# Minibinder variants against an EAL domain-containing protein

Target, an EAL domain-containing protein: MRCKSDYILMLEPVHAISGEVVAWELLTRFADDADTNNKRNPDRDAGFFSRLSADEKWQLFLHQVEKLIQLYHAGFEQVISVNVDRDIVSGIFKDAEIQRKLAALARLRLEISAFFTAHFNSADLLILKGVAKITPAPLWLDDFGPGYSNLTMLDSGIFDIVKIDKNFFWQFGDDRTFYILLDHLNQLCRGVIIEGVEHQRQVDLLSQKSIYGMQGYHWKSVYLTDLLAQV

Starting minibinder: SKLKFTQEGAESEFKMHAEYLKEWLKRTEGKVSKERYEFNKKTAEVLEAGLTMPEDLDKLPPGTDAYMVLQKVKELNQ

Folding the sequences together gives this model.
């Protein structure tokens, strides 16, 4: 309805080391990119998403917000993060109705991704400070990796959660220095989510660390429509 | 608690970041914008140069993670 392509909304759980689900990430799977086996492929999904125009991304975002409003009105109580990029941020500033909706969604988190160039920009930070005033909760920072100004952005105080990229975790997750970095991140925000957790060995590794949560293929995602049917 | 930065911690973090960027450059050659690729290539070279002394602060671009880490080390050693 809002986009030319059919898509499926899914929720990927974020598990604390205790095992409980502490948050969900709203993900989109494009139906016309899926084969008949319906296998999830994040690289294919990301490639297809990048081909959407700014207007198509905006319509998808509006649909996501409407579905979350339905879910929360039906009694869902857990935190859900939604991915936003620079185009979506621009749309939010142009639309007073969506601003009112976002201000009313206390359990929604805007997860900022693909926003910055490779270098910190104070003008971009000012824009994100404006977004943080629209939502009831601090922003989430996605895609933490070296070469970006991530520590400086976290020190700004507008983010409470940072997500560690799977490639960074896969490369350094057994390295002492990685956990020194996590200690620094915990001083700059409320907590760290580790992405790309696919195996029990990684869960066991992280179970003794100070992290907010873990996500990845180790746990199954659920269809948003299935959650709507349950409430 | 207070944010803690040490000279040894900065050296370890700079090395880890440089190693990550080298792998990132291998994965992304020809697949990302030239501007992003060249920025990260230069960043890896800067981090490998071992610019971790307080006097090196002026050699780091302001607003980068390396600049922040070194600035904090400098502040805590006053």
């Amino acid at each position: 309805m809002r986009c030319k392509s059919d898509y499926i909304l899914m929720l990927e759980p974020v598990h604390a080391i205790s095992g409980e689900v502490v948050a969900w990430e709203l993900l989109t799977r494009f139906a016309d990119d899926a084969d008949t086996n319906n296998k999830r492929n994040p690289d294919r999904d990301a490639g297809f998403f990048s081909r959407l125009s700014a207007d198509e991304k905006w319509q998808l975002f509006l649909h996501q917000v409407e579905k979350l409003i339905q879910l929360y009105h039906a009694g869902f109580e857990q935190v859900i993060s939604v991915n936003v990029d620079r185009d979506i941020v621009s749309g939010i500033f142009k639309d007073a109705e969506i601003q009112r909706k976002l201000a009313a969604l206390a359990r929604l988190r805007l997860e900022i991704s693909a926003f910055f160039t490779a270098h910190f920009n104070s003008a971009d930070l000012l824009i994100l400070k404006g977004v943080a005033k629209i939502t009831p909760a601090p922003l989430w920072l996605d895609d933490f990796g070296p070469g970006y100004s991530n520590l400086t952005m976290l020190d700004s105080g507008i983010f409470d959660i940072v997500k560690i990229d799977k490639n960074f975790f896969w490369q350094f997750g057994d390295d002492r220095t990685f956990y020194i970095l996590l200690d620094h991140l915990n001083q700059l925000c409320r907590g760290v989510i580790i992405e790309g957790v696919e195996h029990q060995r990684q869960v066991d590794l992280l179970s003794q660390k100070s992290i907010y949560g873990m996500q990845g293929y180790h746990w199954k995602s659920v269809y948003l429509t299935d959650l709507l049917a349950q409430v | 608690s207070k944010l803690k930065f040490t000279q040894e911690g900065a050296e370890s973090e700079f090395k880890m970041h440089a190693e990550y960027l080298k792998e990132w450059l291998k994965r992304t050659e020809g697949k990302v914008s030239k501007e992003r690729y060249e920025f990260n290539k230069k960043t890896a070279e800067v981090l490998e140069a071992g610019l971790t002394m307080p006097e090196d602060l002026d050699k780091l671009p302001p607003g980068t993670d390396a600049y922040m880490v070194l600035q904090k080390v400098k502040e805590l050693n006053q």

Every structure and binding outcome described here comes from computational prediction, not measurement.

## Around the target's P146–D155 stretch

Taken alone, the L21T variant is predicted to bind less tightly than the starting design, which serves as the template. L21, in binder helix 1, rests against target G147, whereas with T21 the binder cannot be placed reliably. Glycine leaves the target backbone exposed, and the shorter, more polar threonine probably covers it less well than leucine. L21 stays.

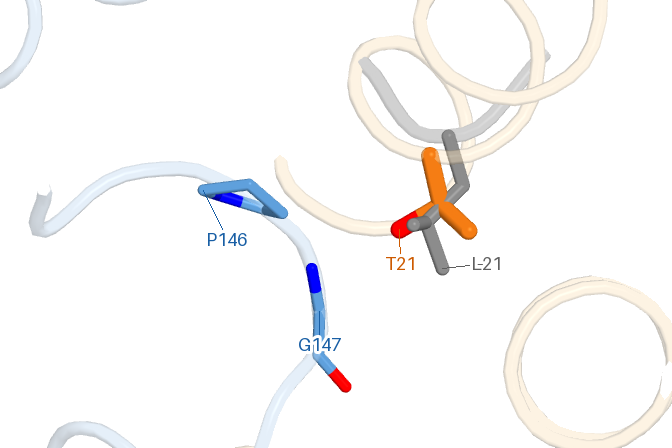
L21T beside target P146 and G147, with the old side chain in gray, the new one in orange and target residues in blue. Each close-up shows one of several predicted models, with close polar atoms joined by dashes; the text counts only contacts that most of the models share.

H17F+M68F is strongly favorable for predicted binding. In helix 1, H17 touches target P146; F17 keeps that contact and also reaches target L181. In helix 4, F68 meets the same target residues as M68: L151, D155 and L188. Elsewhere, binder E13 picks up target T177, and binder Y20 loses target F172. The phenyl rings plausibly suit these largely nonpolar patches, but neither replacement can be credited separately. The double variant becomes the template.

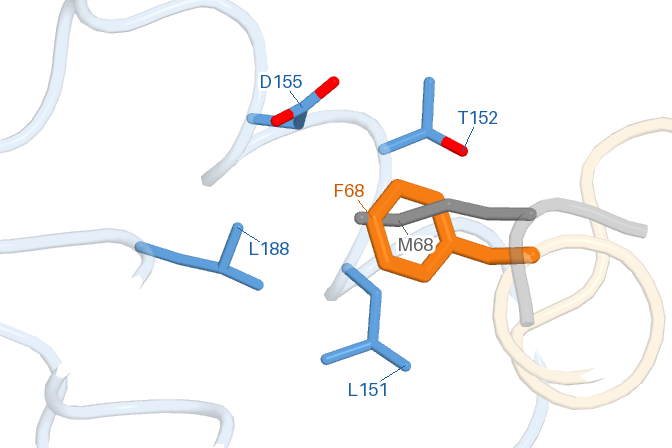
M68F with target L151, T152, D155 and L188.

The sequence containing S1M+G63D is expected to bind far more loosely. Both positions lie in binder loops. S1 only grazes target Q187, and M1 finds no lasting partner. D63 retains the backbone hydrogen bonds that G63 makes to target S149, so the contacts do not explain so large a loss. The loop may need glycine's conformational freedom, though the two effects cannot be separated. Neither replacement is kept.

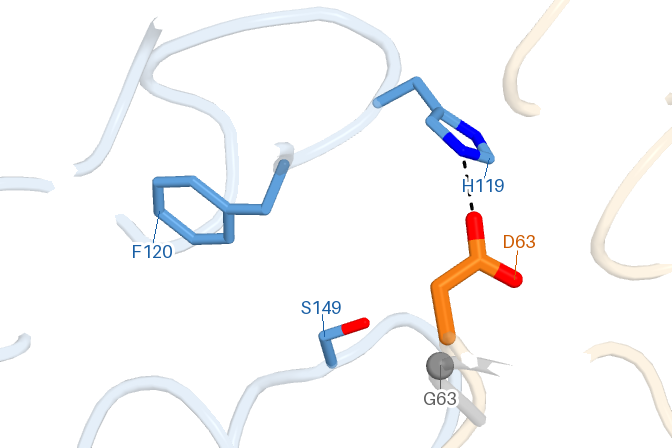
G63D with target H119, F120 and S149.

## Binder helices 1 and 2

With the template as the baseline, R36Y lowers predicted affinity. R36, in helix 2, lies against target F115 and hydrogen-bonds to the backbone of target T117. Y36 still meets F115, but the hydrogen bond disappears and the binder shifts on the target. A rigid ring seems a poor substitute for a long, flexible chain with hydrogen-bond donors at its tip. R36 stays.

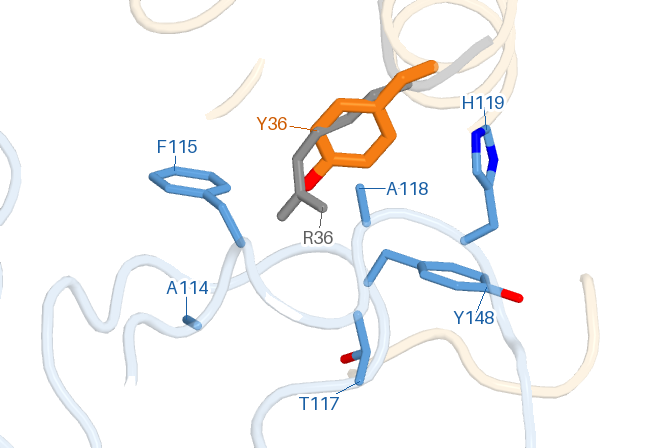
R36Y with target residues including F115, T117 and Y148.

As a result of L21S, much of the computed affinity is lost. In place of leucine's contact with target G147, the serine variant gives no dependable binding arrangement. Both small polar side chains tried here fare poorly, and the smaller fares worse, which suggests that this helix 1 position needs nonpolar bulk. The template keeps L21.

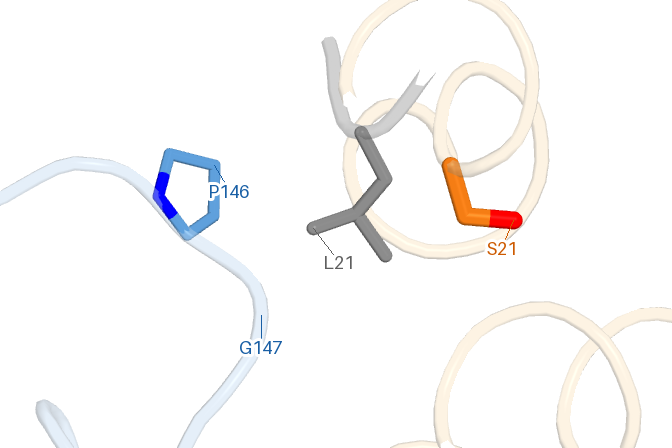
L21S laid onto the template's pose, beside target P146 and G147.

As for M16Y, the binder is predicted to end up binding far worse. M16 extends from helix 1 into a mostly hydrophobic pocket formed by target F168, F172, T177, F178 and L181. With Y16, the modelled complex is too uncertain for contacts to be assigned. Methionine can bend to fit among aromatic rings, while tyrosine is probably too bulky and rigid, and brings a hydroxyl that is costly to bury. M16 stays.

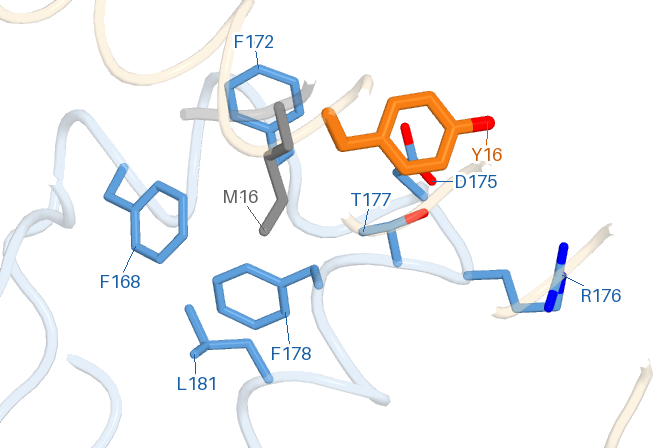
M16Y superimposed on the template's pose, with target residues including F168, F172, T177, F178 and L181.

On its own, the E35L variant is expected to bind far less tightly than the template. E35, in helix 2, only brushes target A118 and H119, yet the leucine variant has no reliable placement. Such faint contacts do not account for the result. One possibility is that the position is largely exposed to water, where a charged side chain is better suited. The replacement is dropped.

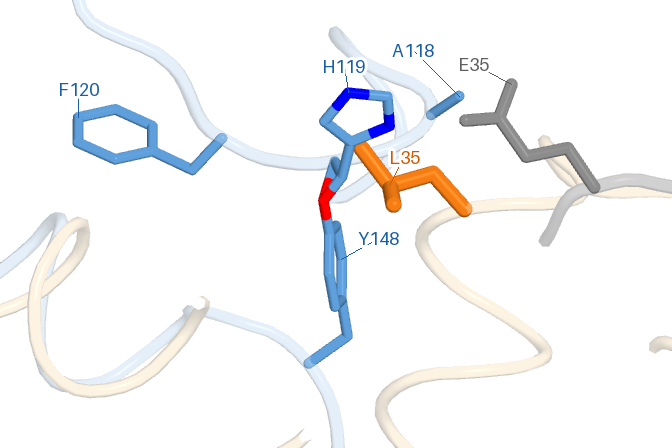
E35L overlaid on the template's pose, near target A118, H119, F120 and Y148.

## Around target H184 and D155

G9E is favorable for modelled binding. G9, in helix 1, has no consistent contact with the target. E9 lies against target I180 and H184 and hydrogen-bonds to H184. Binder L3, E13 and Y20 also gain contacts with target L188, L181 and F172, respectively, while binder F68 loses L188. Glutamate appears to span a gap that glycine leaves open, and may also steady the helix. This variant becomes the template.

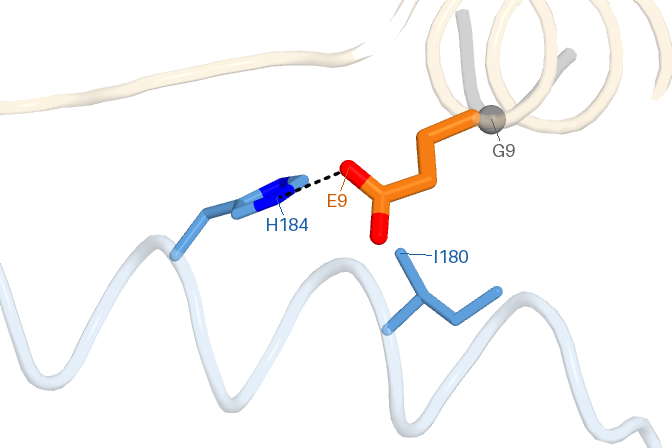
G9E with target I180 and H184.

The sequence containing F68H is predicted to bind more loosely. F68, in helix 4, now sits against target L151, T152 and D155. H68 keeps L151 and D155 and adds a hydrogen bond to D155, but loses T152. The new bond, which must compete with water, apparently does not make up for the packing of the larger, nonpolar ring. F68 stays.

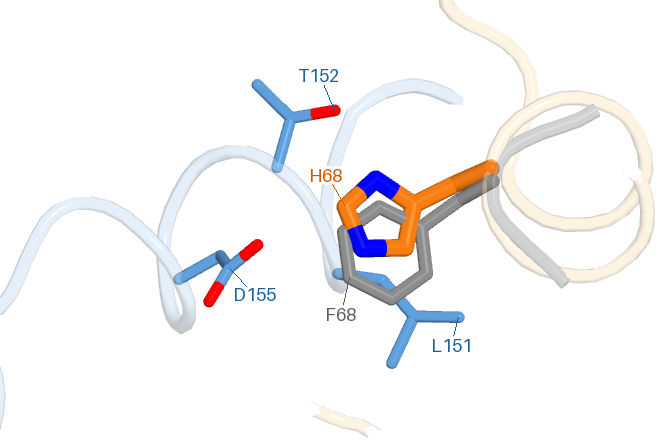
F68H with target L151, T152 and D155.

Relative to the template, S1G lowers computed affinity. At the binder's N-terminus, S1 now hydrogen-bonds to target D155. G1 also bonds to D155, through its backbone. The serine hydroxyl may be the better partner for the carboxylate, or glycine may leave the chain end too mobile. S1 is retained.

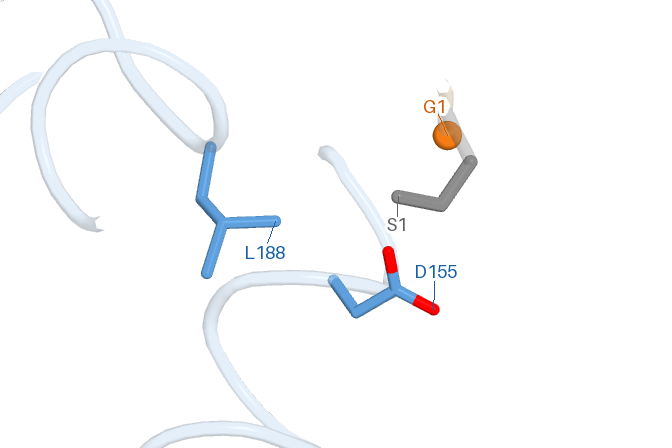
S1G with target D155 and L188.

## The target's F168–L181 surface

With E13L, predicted affinity is gained. E13, in helix 1, touches target T177 and L181 and hydrogen-bonds to target H184. L13 keeps the packing and gives up the bond. Binder E9 also stops packing against H184, though it still hydrogen-bonds there, and binder Y20 loses target F172. The contacts alone do not explain the gain. Leucine probably suits the neighboring L181 better than a partly buried charge does, and it may relieve repulsion from E9, one helical turn away. E13L joins the template.

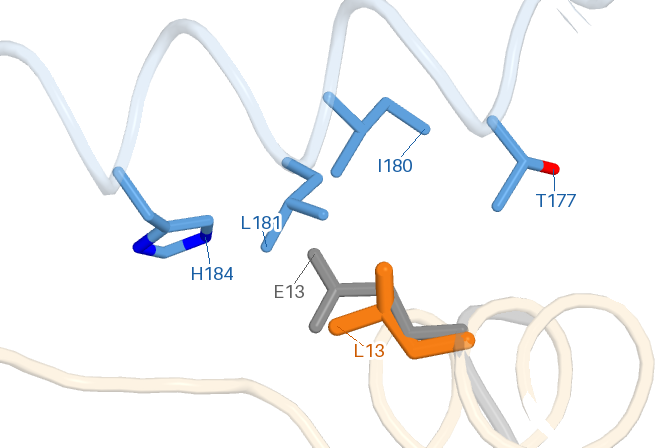
E13L with target T177, I180, L181 and H184.

As for M16L, the binder is expected to bind about as well as before. L16 keeps methionine's contacts with target F168, F172, T177 and F178 but not L181, while binder Y20 regains target F172. Set beside M16Y, this suggests that the pocket accepts nonpolar side chains of moderate size. The template keeps M16.

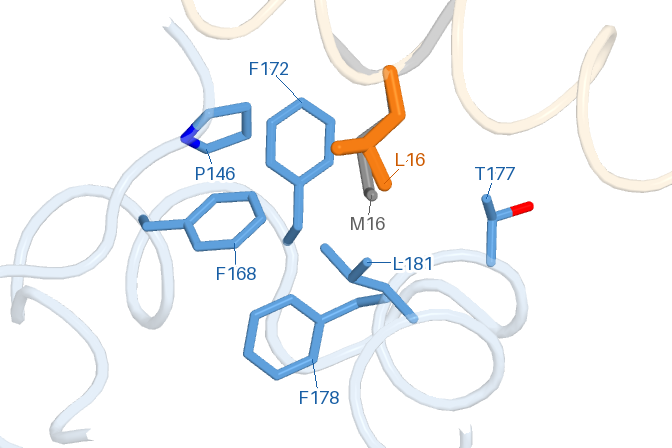
M16L with target P146, F168, F172, T177, F178 and L181.

## Along the target's G145–S149 loop

Taken alone, the T64S variant is predicted to bind more tightly than the template. At this binder loop position, threonine and serine alike only skim target G147 and Y148, so the local contacts offer no explanation. Farther away, binder Y20 gains a contact with target F172. Removing threonine's methyl group might let the loop settle more easily. T64S is carried forward.

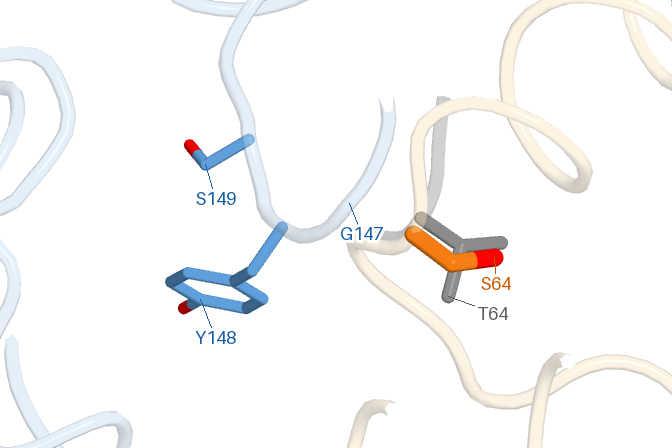
T64S with target G147, Y148 and S149.

D65N is unfavorable for computed binding. D65, in helix 4, nestles against target G147, N150 and L151 and hydrogen-bonds to their backbone, as well as to the N150 side chain. N65 instead bonds to the backbone of target G145 and L151 and touches P146 and L151.

The changes spread. Binder Y20 gains a hydrogen bond to target D165 and binder N40 meets target G147, but binder R36 and G63 lose their bonds to the backbone of target T117 and S149, respectively. A carboxylate can accept hydrogen bonds from several backbone NH groups at once, and the neutral amide probably cannot hold the same arrangement. D65 stays.

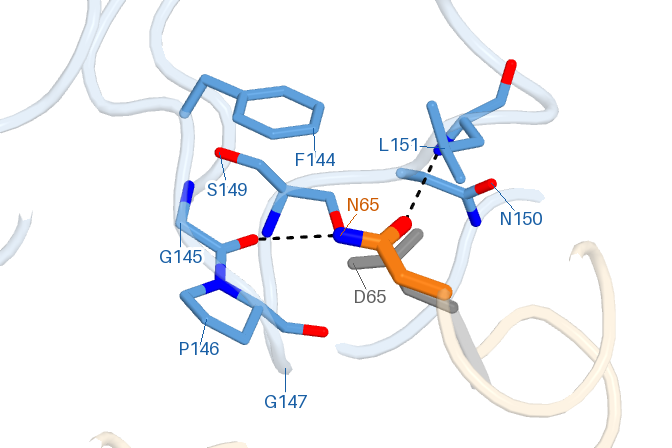
D65N with target residues including G145, P146, G147, N150 and L151.

The sequence containing Y20F is modelled to bind with roughly unchanged tightness. In helix 1, either ring lies against target G145, P146, F168 and F172. The aromatic ring therefore seems to do the work, with the hydroxyl adding little in this template. Y20 is retained.

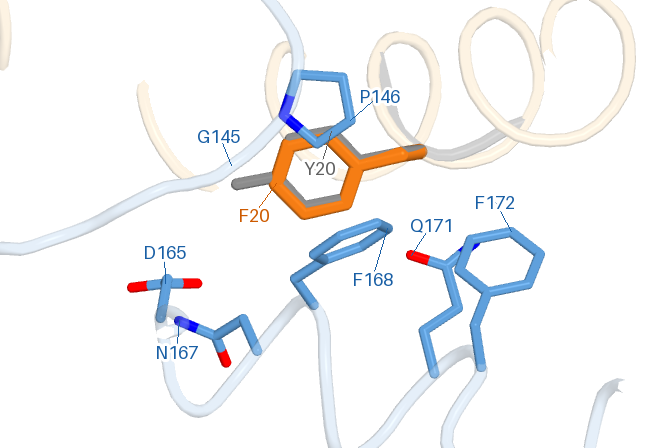
Y20F with target residues including G145, P146, D165, F168 and F172.

With the template as the baseline, R36M+D65L sharply lowers predicted affinity. In helix 2, M36 keeps target F115, trades F120 for Y148, and lacks arginine's hydrogen bonds to T117. In helix 4, L65 touches target F144, P146 and L151 but makes none of aspartate's bonds to G147, N150 and L151. Binder Y20 gains a hydrogen bond to target D165, and binder E35 meets target A118. Nonpolar contact appears unable to replace the lost polar anchors. This agrees with R36Y and D65N, although each replacement's share of the loss is unknown. Neither is kept.

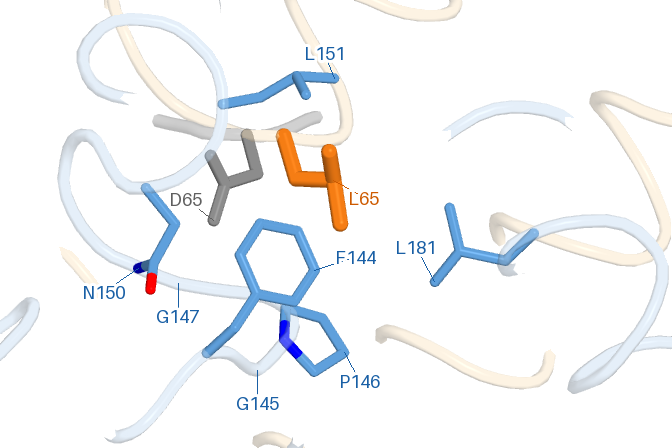
D65L with target residues including F144, P146, G147, N150 and L151.

## The whole interface

The best design overall carries G9E+E13L+H17F+T64S+M68F. It is predicted to bind far better than the start, and its interface is modelled with confidence.

Final sequence: SKLKFTQEEAESLFKMFAEYLKEWLKRTEGKVSKERYEFNKKTAEVLEAGLTMPEDLDKLPPGSDAYFVLQKVKELNQ

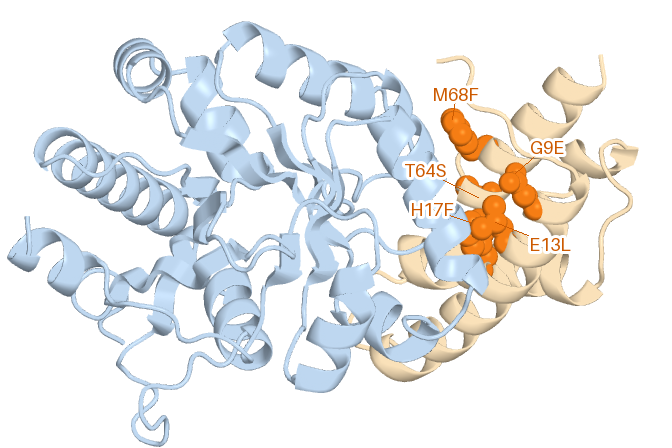
The final complex, with the target in pale blue, the binder in pale orange and side chains that differ from the start as orange spheres.

The predictions favor a binder whose helix 1 presents a nonpolar face to target P146, F168, F172, T177, F178 and L181. That means leucine at 13, methionine or leucine at 16, and tyrosine or phenylalanine at 20. Phenylalanine is favored at 17 and 68 as a pair, and at 68, against target L151, T152 and D155, it is also preferred to histidine.

Around this core, the predictions favor specific polar partners: binder S1 for target D155, binder E9 for target H184, binder R36 for target T117, and binder D65 for the target backbone at G147, N150 and L151. They also support binder L21, E35 and S64, for reasons less evident from the contacts, and keeping G63, although its replacement is only tested together with S1M. They disfavor tyrosine at 16, small polar side chains at 21, leucine at 35, and replacements that give up the hydrogen bonds made by binder R36 or D65.